User: Here is an antibody Fv meant for a 3-oxoacyl-[acyl-carrier-protein] reductase from Acetobacteraceae, or part of it.

Target: MNQKYVALVTGANRGIGYSIAKQLIAAGIDVIGTYYTNEAEAQAAKTALSTDTAKLRMLKLDISDYTTFATFTA

Starting design: VH: EVQLQQSGAELVRPGALVKLSCKASGFSVRTNATHWVKQRPEQGLEWIGWILPSNDLLIYDPRFRGKASITADTSSNTAYLQLSSLTSEDAAVYYCATPASPGGIKLDYWGQGTTLTVSA VL: DIQMTQSPSSLFASLGGKVTITCKASQDIYNDLAWFQHKPGKGPRLLIHYASSLEPGIPSRFSGSGSGRDYSFSISNLEPEDIATYYCLQIDGPYTFGGGTKLEIK

Predicted starting complex, target first:
Amino acid sequence: MNQKYVALVTGANRGIGYSIAKQLIAAGIDVIGTYYTNEAEAQAAKTALSTDTAKLRMLKLDISDYTTFATFTA
Amino acid sequence: EVQLQQSGAELVRPGALVKLSCKASGFSVRTNATHWVKQRPEQGLEWIGWILPSNDLLIYDPRFRGKASITADTSSNTAYLQLSSLTSEDAAVYYCATPASPGGIKLDYWGQGTTLTVSA
Amino acid sequence: DIQMTQSPSSLFASLGGKVTITCKASQDIYNDLAWFQHKPGKGPRLLIHYASSLEPGIPSRFSGSGSGRDYSFSISNLEPEDIATYYCLQIDGPYTFGGGTKLEIK
């Protein structure tokens, strides 16, 4: 059975997080990125980085909310 | 009151260049994205791209690279769509659209559209 | 590039009736789908975002549903003002509209 790995990258909407997400996607790894408030930057990241073989999804995350992490594992 | 007022109809020759405007009221083009959409009769709606100056974001659909150039002037609160090397395929109605809130991604408000005609 | 296949391209319906329009995405779009109404001479109007969330001021006779790749939009209790072309839009990737559905009412 093939395991599918998904990377979690905090702050993937800009800066270092964006750069990490970009390299993981280029390596064919699906990424769940987080952002705090900037929905447009998150949208721009999804649009710019996702490919046919690896996808960036973005989640607005308050890191004190454990239910958000459970949602993405489904 | 939120409004997007687009420039008037344009009649241009093939090979020419045209610059369409979208003046915003009730919000800032600096902090609210401006999207551009092309509509040809029978062809439906095609997304061209968007600009968000506050975040240095400018994104185009690849099919419009080299054809479209999106800019914004925050001092006049106006976004622009420039179309170059015009052909009959560029004849369409062009809309601008914007989210209701700063940093938003929905196309909540739309301009009235600008008709572009390209004639020999 | 995410392709959106919208069906049907046109339909006729009776006042007071119900219609359903579908959009199918070429890949999962995680409910990042909106529905628009477009009338001649006006800009499009956003009706529904996130597959099923009705925009403020939009009558409850408009509805949306679906998940994954398959999404539906329905209008019940059709009124003359509903004569328009309807479009889906996905925003999970680069924004892509469906081909549109022209609704006519007799």

How does it sit?

Reply: It has no reliably predicted position on the target. All structures and binding effects here come from calculation rather than experiment. Numbering is sequential along each chain; antibody residues are marked VH or VL, and all others are the target's.

User: Should a mutant with isoleucine in place of VH Leu52, glycine in place of VH Leu57 and valine in place of VH Ile105 go into affinity maturation? None has known contacts.

Reply: No; it seems to undermine predicted binding. It is also undocked, so contacts cannot explain why. The starting design remains our working design.

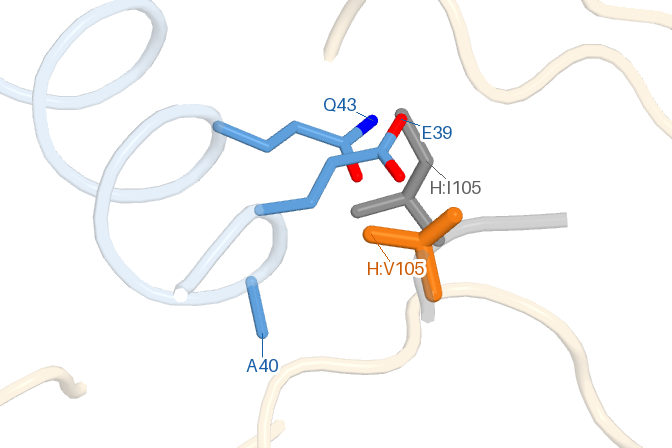
Valine in place of VH Ile105 near Glu39, Ala40 and Gln43, with old side chain gray, new orange and target blue. Here and below, any dashes link polar atoms that lie close in one sampled model; only those that persist from model to model count as bonds in the text.

User: What would you expect from leucine in place of VL Tyr30 and arginine in place of VL Tyr95, two tyrosines without established partners?

Reply: Probably weaker binding. There is still no dependable pose to interpret, and both tyrosines stay.

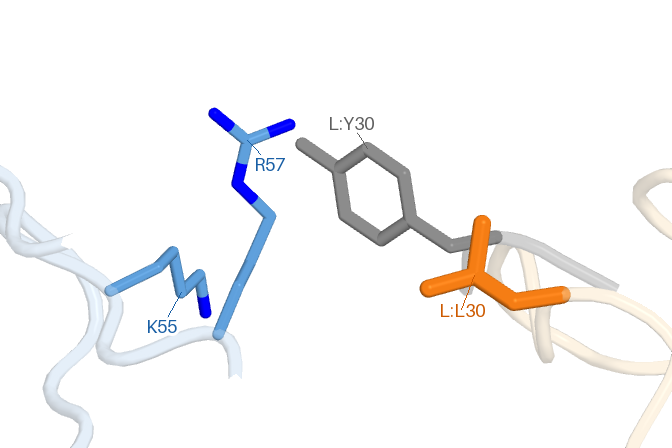
Leucine in place of VL Tyr30, near Lys55 and Arg57.

User: Where does arginine in place of VL Gly93, also without known contacts, land relative to the working design?

Reply: Above it in the predictions, and it carries forward. A defined pose appears, with VL Arg93 of CDR-L3 lying against Lys46, Thr47 and Lys55. Its long side chain probably supplies packing that glycine cannot, outweighing the like charge of Lys55.

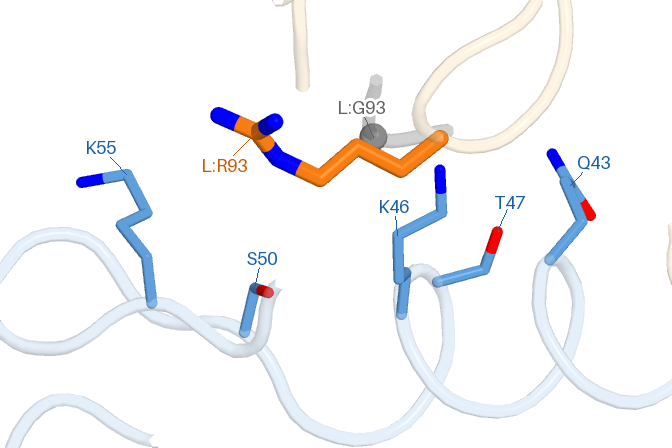
Arginine in place of VL Gly93, near Gln43, Lys46, Thr47 and Lys55.

User: In CDR-H2, VH Leu57 now rests on Glu41 and Ala44. Is glycine in its place favourable or unfavourable?

Reply: Strongly unfavourable, as modelled, so leucine stays. The pose dissolves, suggesting that this face of the target's helix needs a side chain covering it.

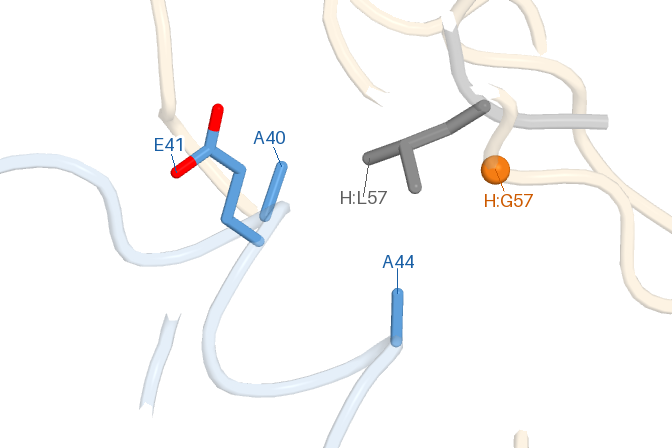
Glycine in place of VH Leu57, near Ala40, Glu41 and Ala44.

User: VH Gly103 hydrogen-bonds backbone to backbone with Glu39 and Ala40, and VL Tyr95 grazes Gln43. Should tyrosine in place of VH Gly103 and phenylalanine in place of VL Tyr95 go forward?

Reply: Yes; the pair is predicted to boost binding. VH Tyr103 keeps the backbone bonds and adds packing on Asn38, while VL Phe95 settles against Gln43. Both rings plausibly improve the fit, though their shares cannot be separated.

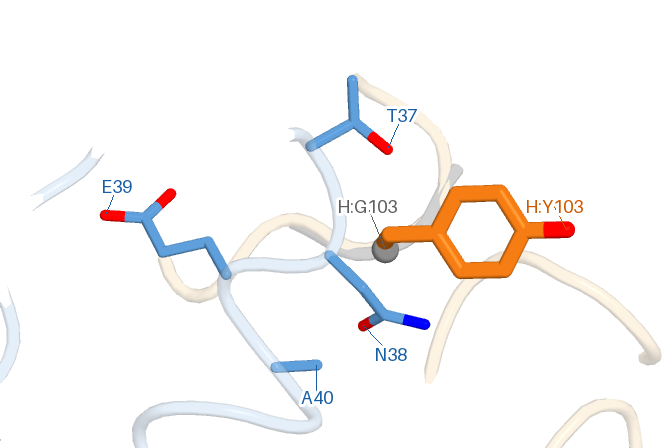
Tyrosine in place of VH Gly103, near Thr37, Asn38, Glu39 and Ala40.

User: VL Tyr30 lies against Arg57; VL Pro94 contacts Thr47 and bonds through its backbone to Gln43. What would tryptophan in place of VL Tyr30 and glutamate in place of VL Pro94 do?

Reply: Weaken binding, by prediction, so neither is kept. Tryptophan still meets Arg57, but glutamate loses the Gln43 bond and only brushes Thr47. VL Asp92 switches its salt bridge from Lys46 to Lys55, and VL Arg93 leaves Lys46 and Thr47. Despite new backbone bonds elsewhere, losing proline's rigidity may unsettle CDR-L3.

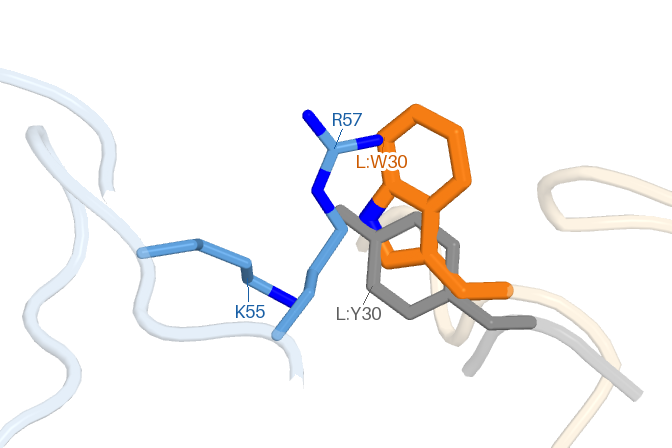
Tryptophan in place of VL Tyr30, near Lys55 and Arg57.

User: VH Leu57 covers Glu41 and Ala44, and VL Arg93 spans Lys46, Thr47 and Lys55. Where does a mutant with methionine in place of the leucine and threonine in place of the arginine land?

Reply: Far below the working design in predicted binding. Methionine adds Ala40, threonine no longer reaches Lys55, and VL Ile91 loses its backbone bond to Gln43. Other contacts form too, so the size of the drop is not well explained.

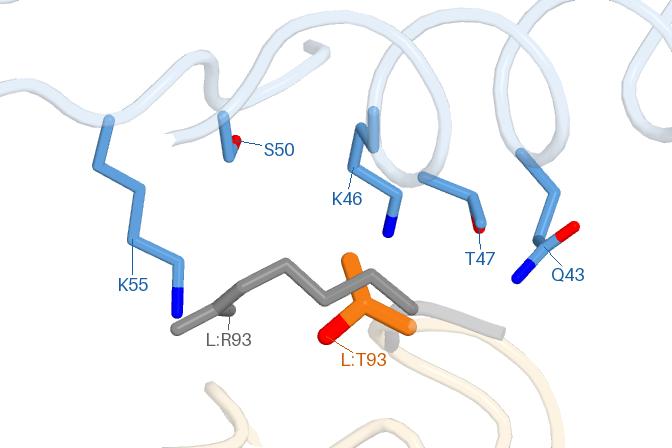
Threonine in place of VL Arg93, near Lys46, Thr47 and Lys55.

User: Is it favourable to put serine in place of VH Asn55, glycine in place of VL Arg93 and tyrosine in place of VL Phe95? The asparagine hydrogen-bonds to Asn38 and Glu41; the others pack as before.

Reply: The prediction is unfavourable, so we keep none. Serine bonds only to Asn38, glycine merely skims Gln43 and Thr47, and VL Pro94 loses its Gln43 bond, although tyrosine still meets Gln43. The two shorter residues probably leave the interface thinner.

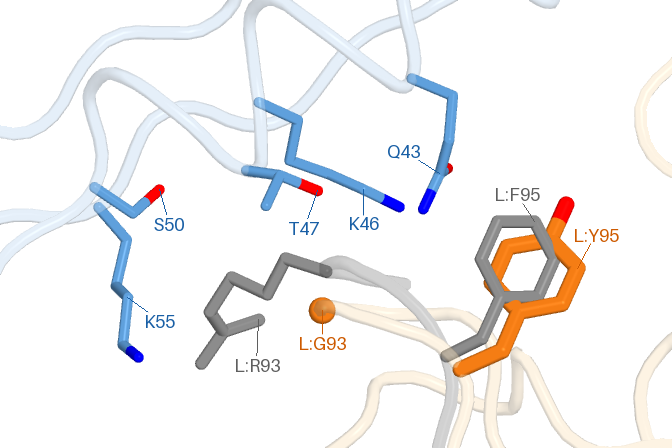
Glycine in place of VL Arg93 and tyrosine in place of VL Phe95, near Gln43, Lys46, Thr47 and Lys55.

User: Should we adopt glycine in place of VH Tyr103, which covers Asn38, with aspartate in place of VL Arg93, beside Lys46, Thr47 and Lys55?

Reply: No; computed binding falls sharply, and no clear pose survives. Aspartate might seem suited to two lysines, but reach may matter more here than charge. The missing tyrosine could also contribute.

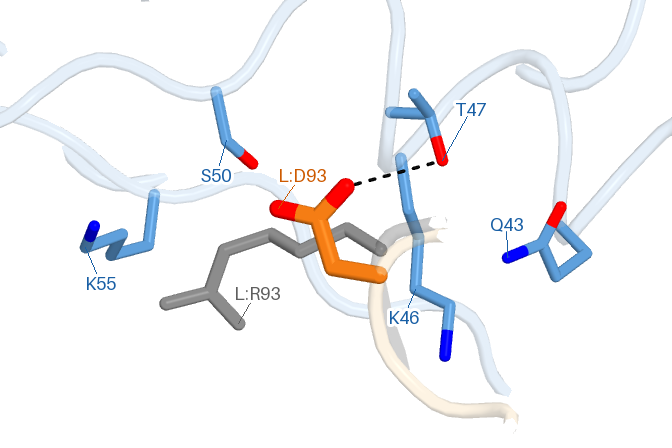
Aspartate in place of VL Arg93, near Lys46, Thr47 and Lys55.

User: VH Asn55 bonds to Asn38 and Glu41, and VH Leu57 touches Glu41 and Ala44. What would threonine in place of the first and isoleucine in place of the second do?

Reply: Strengthen binding, the model suggests, and both join the working design. Threonine keeps the Asn38 bond and packs against Glu41, while isoleucine covers Ala40 and Ala44. These beta-branched side chains may fit the helix more snugly, even though VH Trp50 leaves Ala44 and VL Arg93 leaves Lys46.

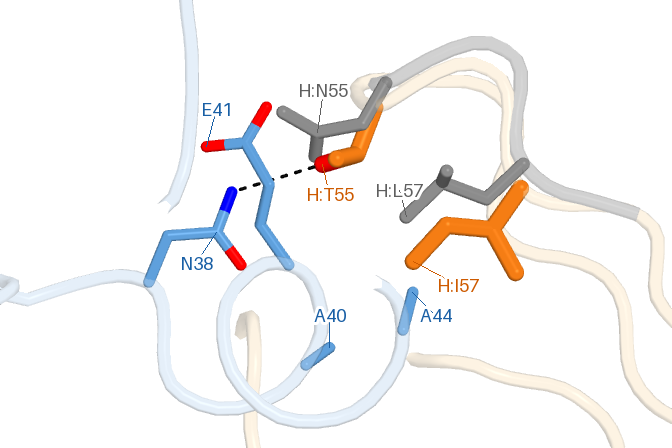
Threonine in place of VH Asn55 and isoleucine in place of VH Leu57, near Asn38, Ala40, Glu41 and Ala44.

User: VL Tyr50, in CDR-L2, has no persistent partner. Where does leucine in its place land?

Reply: On par, by prediction, so tyrosine stays. Leucine finds no partner either, which probably explains the tie, though VL Arg93 regains Lys46.

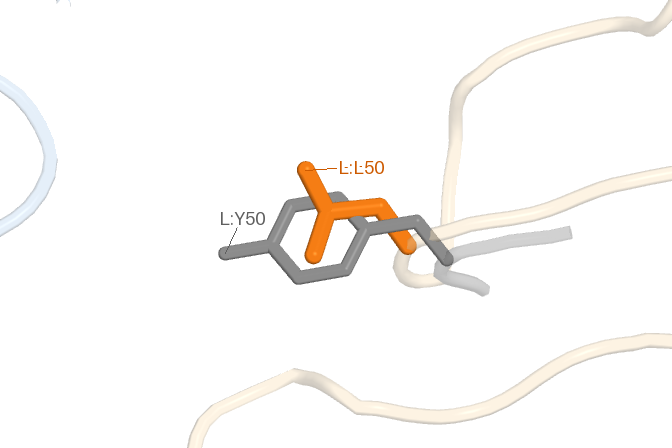
Leucine in place of VL Tyr50, with no target residue near enough to draw.

User: VH Ile57 sits on Ala40 and Ala44. Is leucine in its place favourable or unfavourable?

Reply: Highly unfavourable in the model, and we keep isoleucine. The mutant has no reliable pose. Leucine worked alongside VH Asn55, so the need for isoleucine's shape may depend on having threonine there.

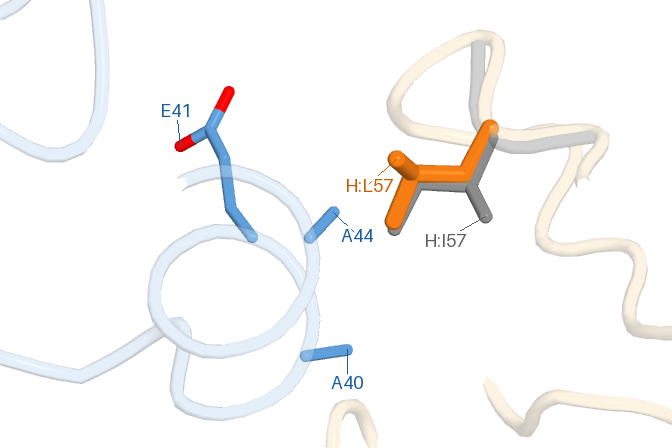
Leucine in place of VH Ile57, overlaid on the working design's pose near Ala40, Glu41 and Ala44.

User: VH Trp50 touches Ala40, and VL Phe95 touches Gln43. Should phenylalanine in place of VH Trp50 and tryptophan in place of VL Phe95 go forward?

Reply: No; they are expected to undermine binding badly. The docking becomes uncertain. The smaller ring might leave a gap, or the larger might crowd Gln43.

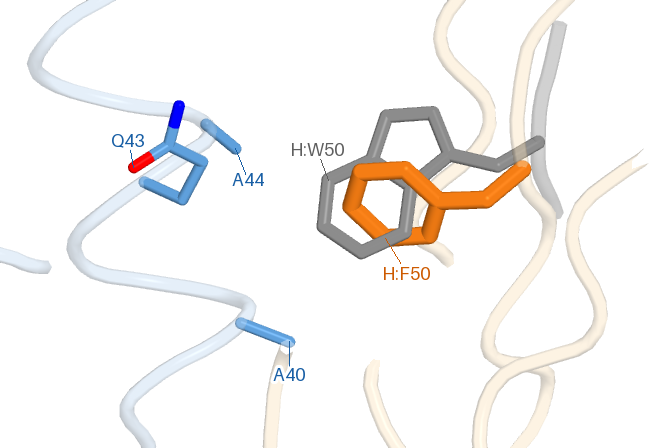
Phenylalanine in place of VH Trp50, near Ala40, Gln43 and Ala44.

User: What about glutamate in place of VH Gly104, phenylalanine in place of VL Tyr30 and glutamate in place of VL Asp32? Those residues respectively brush Glu39 and Ala40, lie against Arg57, and salt-bridge to Lys46.

Reply: Predicted binding strengthens, and all three carry forward. Each keeps its predecessor's contacts, while VH Ile105 gains a backbone bond to Glu39. CDR-H3 may be better seated, but no single mutation can take the credit.

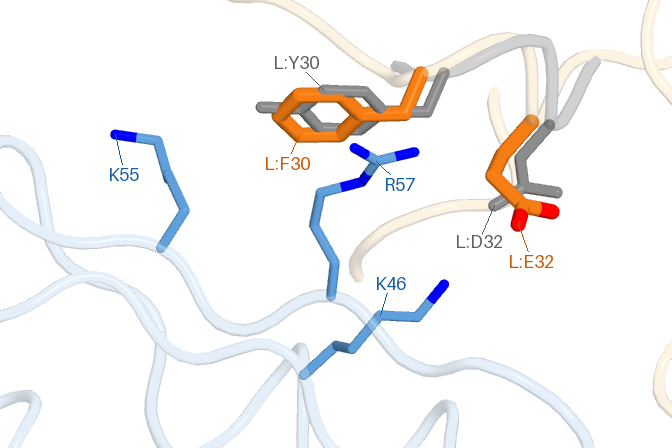
Phenylalanine in place of VL Tyr30 and glutamate in place of VL Asp32, near Lys46, Lys55 and Arg57.

User: VH Asn32 has no lasting contact, and VH Ile59 rests on Ala44. Where does a mutant with histidine in place of the former and tyrosine in place of the latter land?

Reply: About level in the predictions, so the working design stands. Histidine finds no partner, tyrosine contacts Thr47 instead of Ala44, and VH Trp50 picks up Gln43. The exchanges seem to cancel.

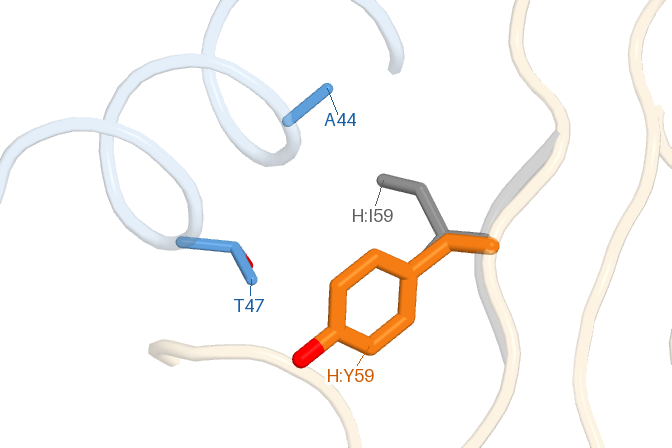
Tyrosine in place of VH Ile59, near Ala44 and Thr47.

User: VL Ile91 bonds through its backbone to Gln43, which VL Phe95 also touches. Is threonine in place of VL Ile91 with isoleucine in place of VL Phe95 favourable?

Reply: It is computed to be very unfavourable, and both are dropped. No convincing pose remains. Threonine has the same backbone, so the cause may be lost bulk supporting CDR-L3 or the missing ring at Gln43.

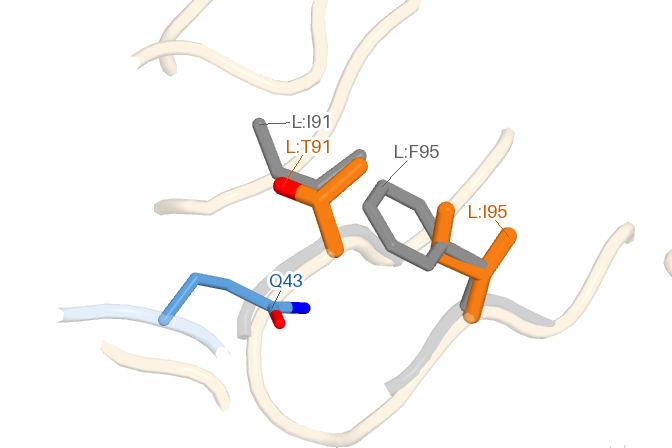
Threonine in place of VL Ile91 and isoleucine in place of VL Phe95, overlaid on the working design's pose near Gln43.

User: VL Tyr50 now hydrogen-bonds to Glu39, and VL Pro94 still engages Gln43 and Thr47. Should lysine in place of the tyrosine and glutamate in place of the proline go forward?

Reply: No; modelled binding is much weaker. Lysine forms no steady pair with Glu39, and glutamate again loses Gln43 and scarcely meets Thr47. Despite some new contacts, the VH Thr55 bond to Asn38 and the VL Asp92 bridge to Lys46 disappear. Both mutants lacking this proline lose that bridge, hinting that it shapes the loop.

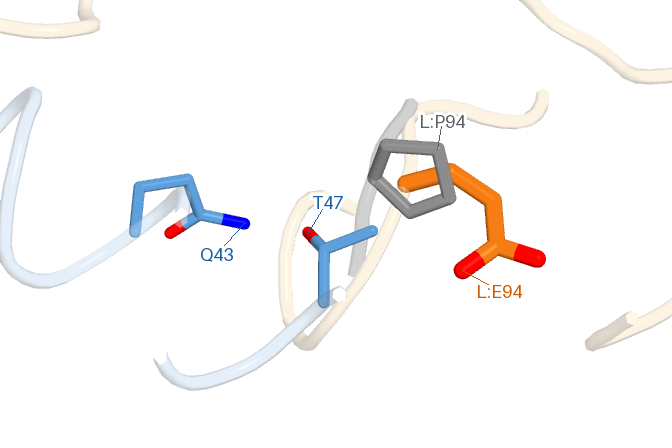
Glutamate in place of VL Pro94, near Gln43 and Thr47.

User: Which design is best overall, and what does this target want?

Reply: The working design, which gained VH Thr55, Ile57, Tyr103 and Glu104, and VL Phe30, Glu32, Arg93 and Phe95. It is predicted to bind far better than the start, with moderate confidence in the interface.

Final design: VH: EVQLQQSGAELVRPGALVKLSCKASGFSVRTNATHWVKQRPEQGLEWIGWILPSTDILIYDPRFRGKASITADTSSNTAYLQLSSLTSEDAAVYYCATPASPYEIKLDYWGQGTTLTVSA VL: DIQMTQSPSSLFASLGGKVTITCKASQDIFNELAWFQHKPGKGPRLLIHYASSLEPGIPSRFSGSGSGRDYSFSISNLEPEDIATYYCLQIDRPFTFGGGTKLEIK

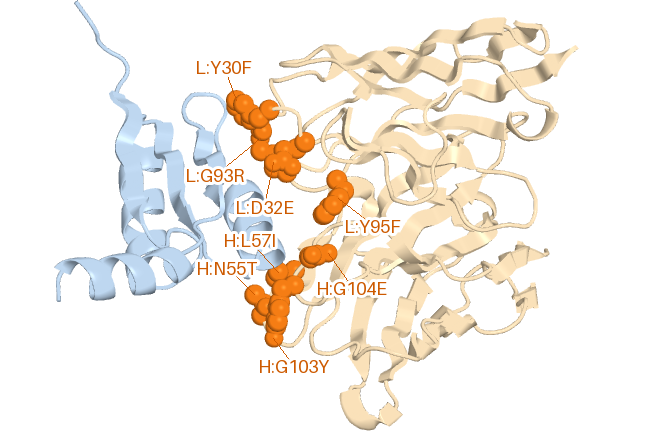
The final complex, target pale blue and antibody pale orange, with changed side chains as orange spheres.

The predictions favour gripping the helix around Glu39 to Thr47. Ala40 and Ala44 take hydrophobic cover from VH Trp50, Ile57 and Ile59, with VH Thr55 alongside bonding to Asn38. VH Tyr103 lays a ring on Asn38 and, with VH Ile105, supplies backbone bonds at the helix's start. Gln43 takes backbone bonds from VL Ile91 and Pro94 and the ring of VL Phe95. Lys46 pairs with the acids VL Glu32 and Asp92, the long VL Arg93 reaches Thr47 and Lys55, and the aromatic VL Phe30 meets Arg57.

The predictions argue against glycine at VH 57, or leucine there alongside VH Thr55. From combined mutations, they also caution against shortening VL Arg93, replacing VL Pro94, resizing the rings at VH 50 and VL 95, or choosing residues for opposite charge alone.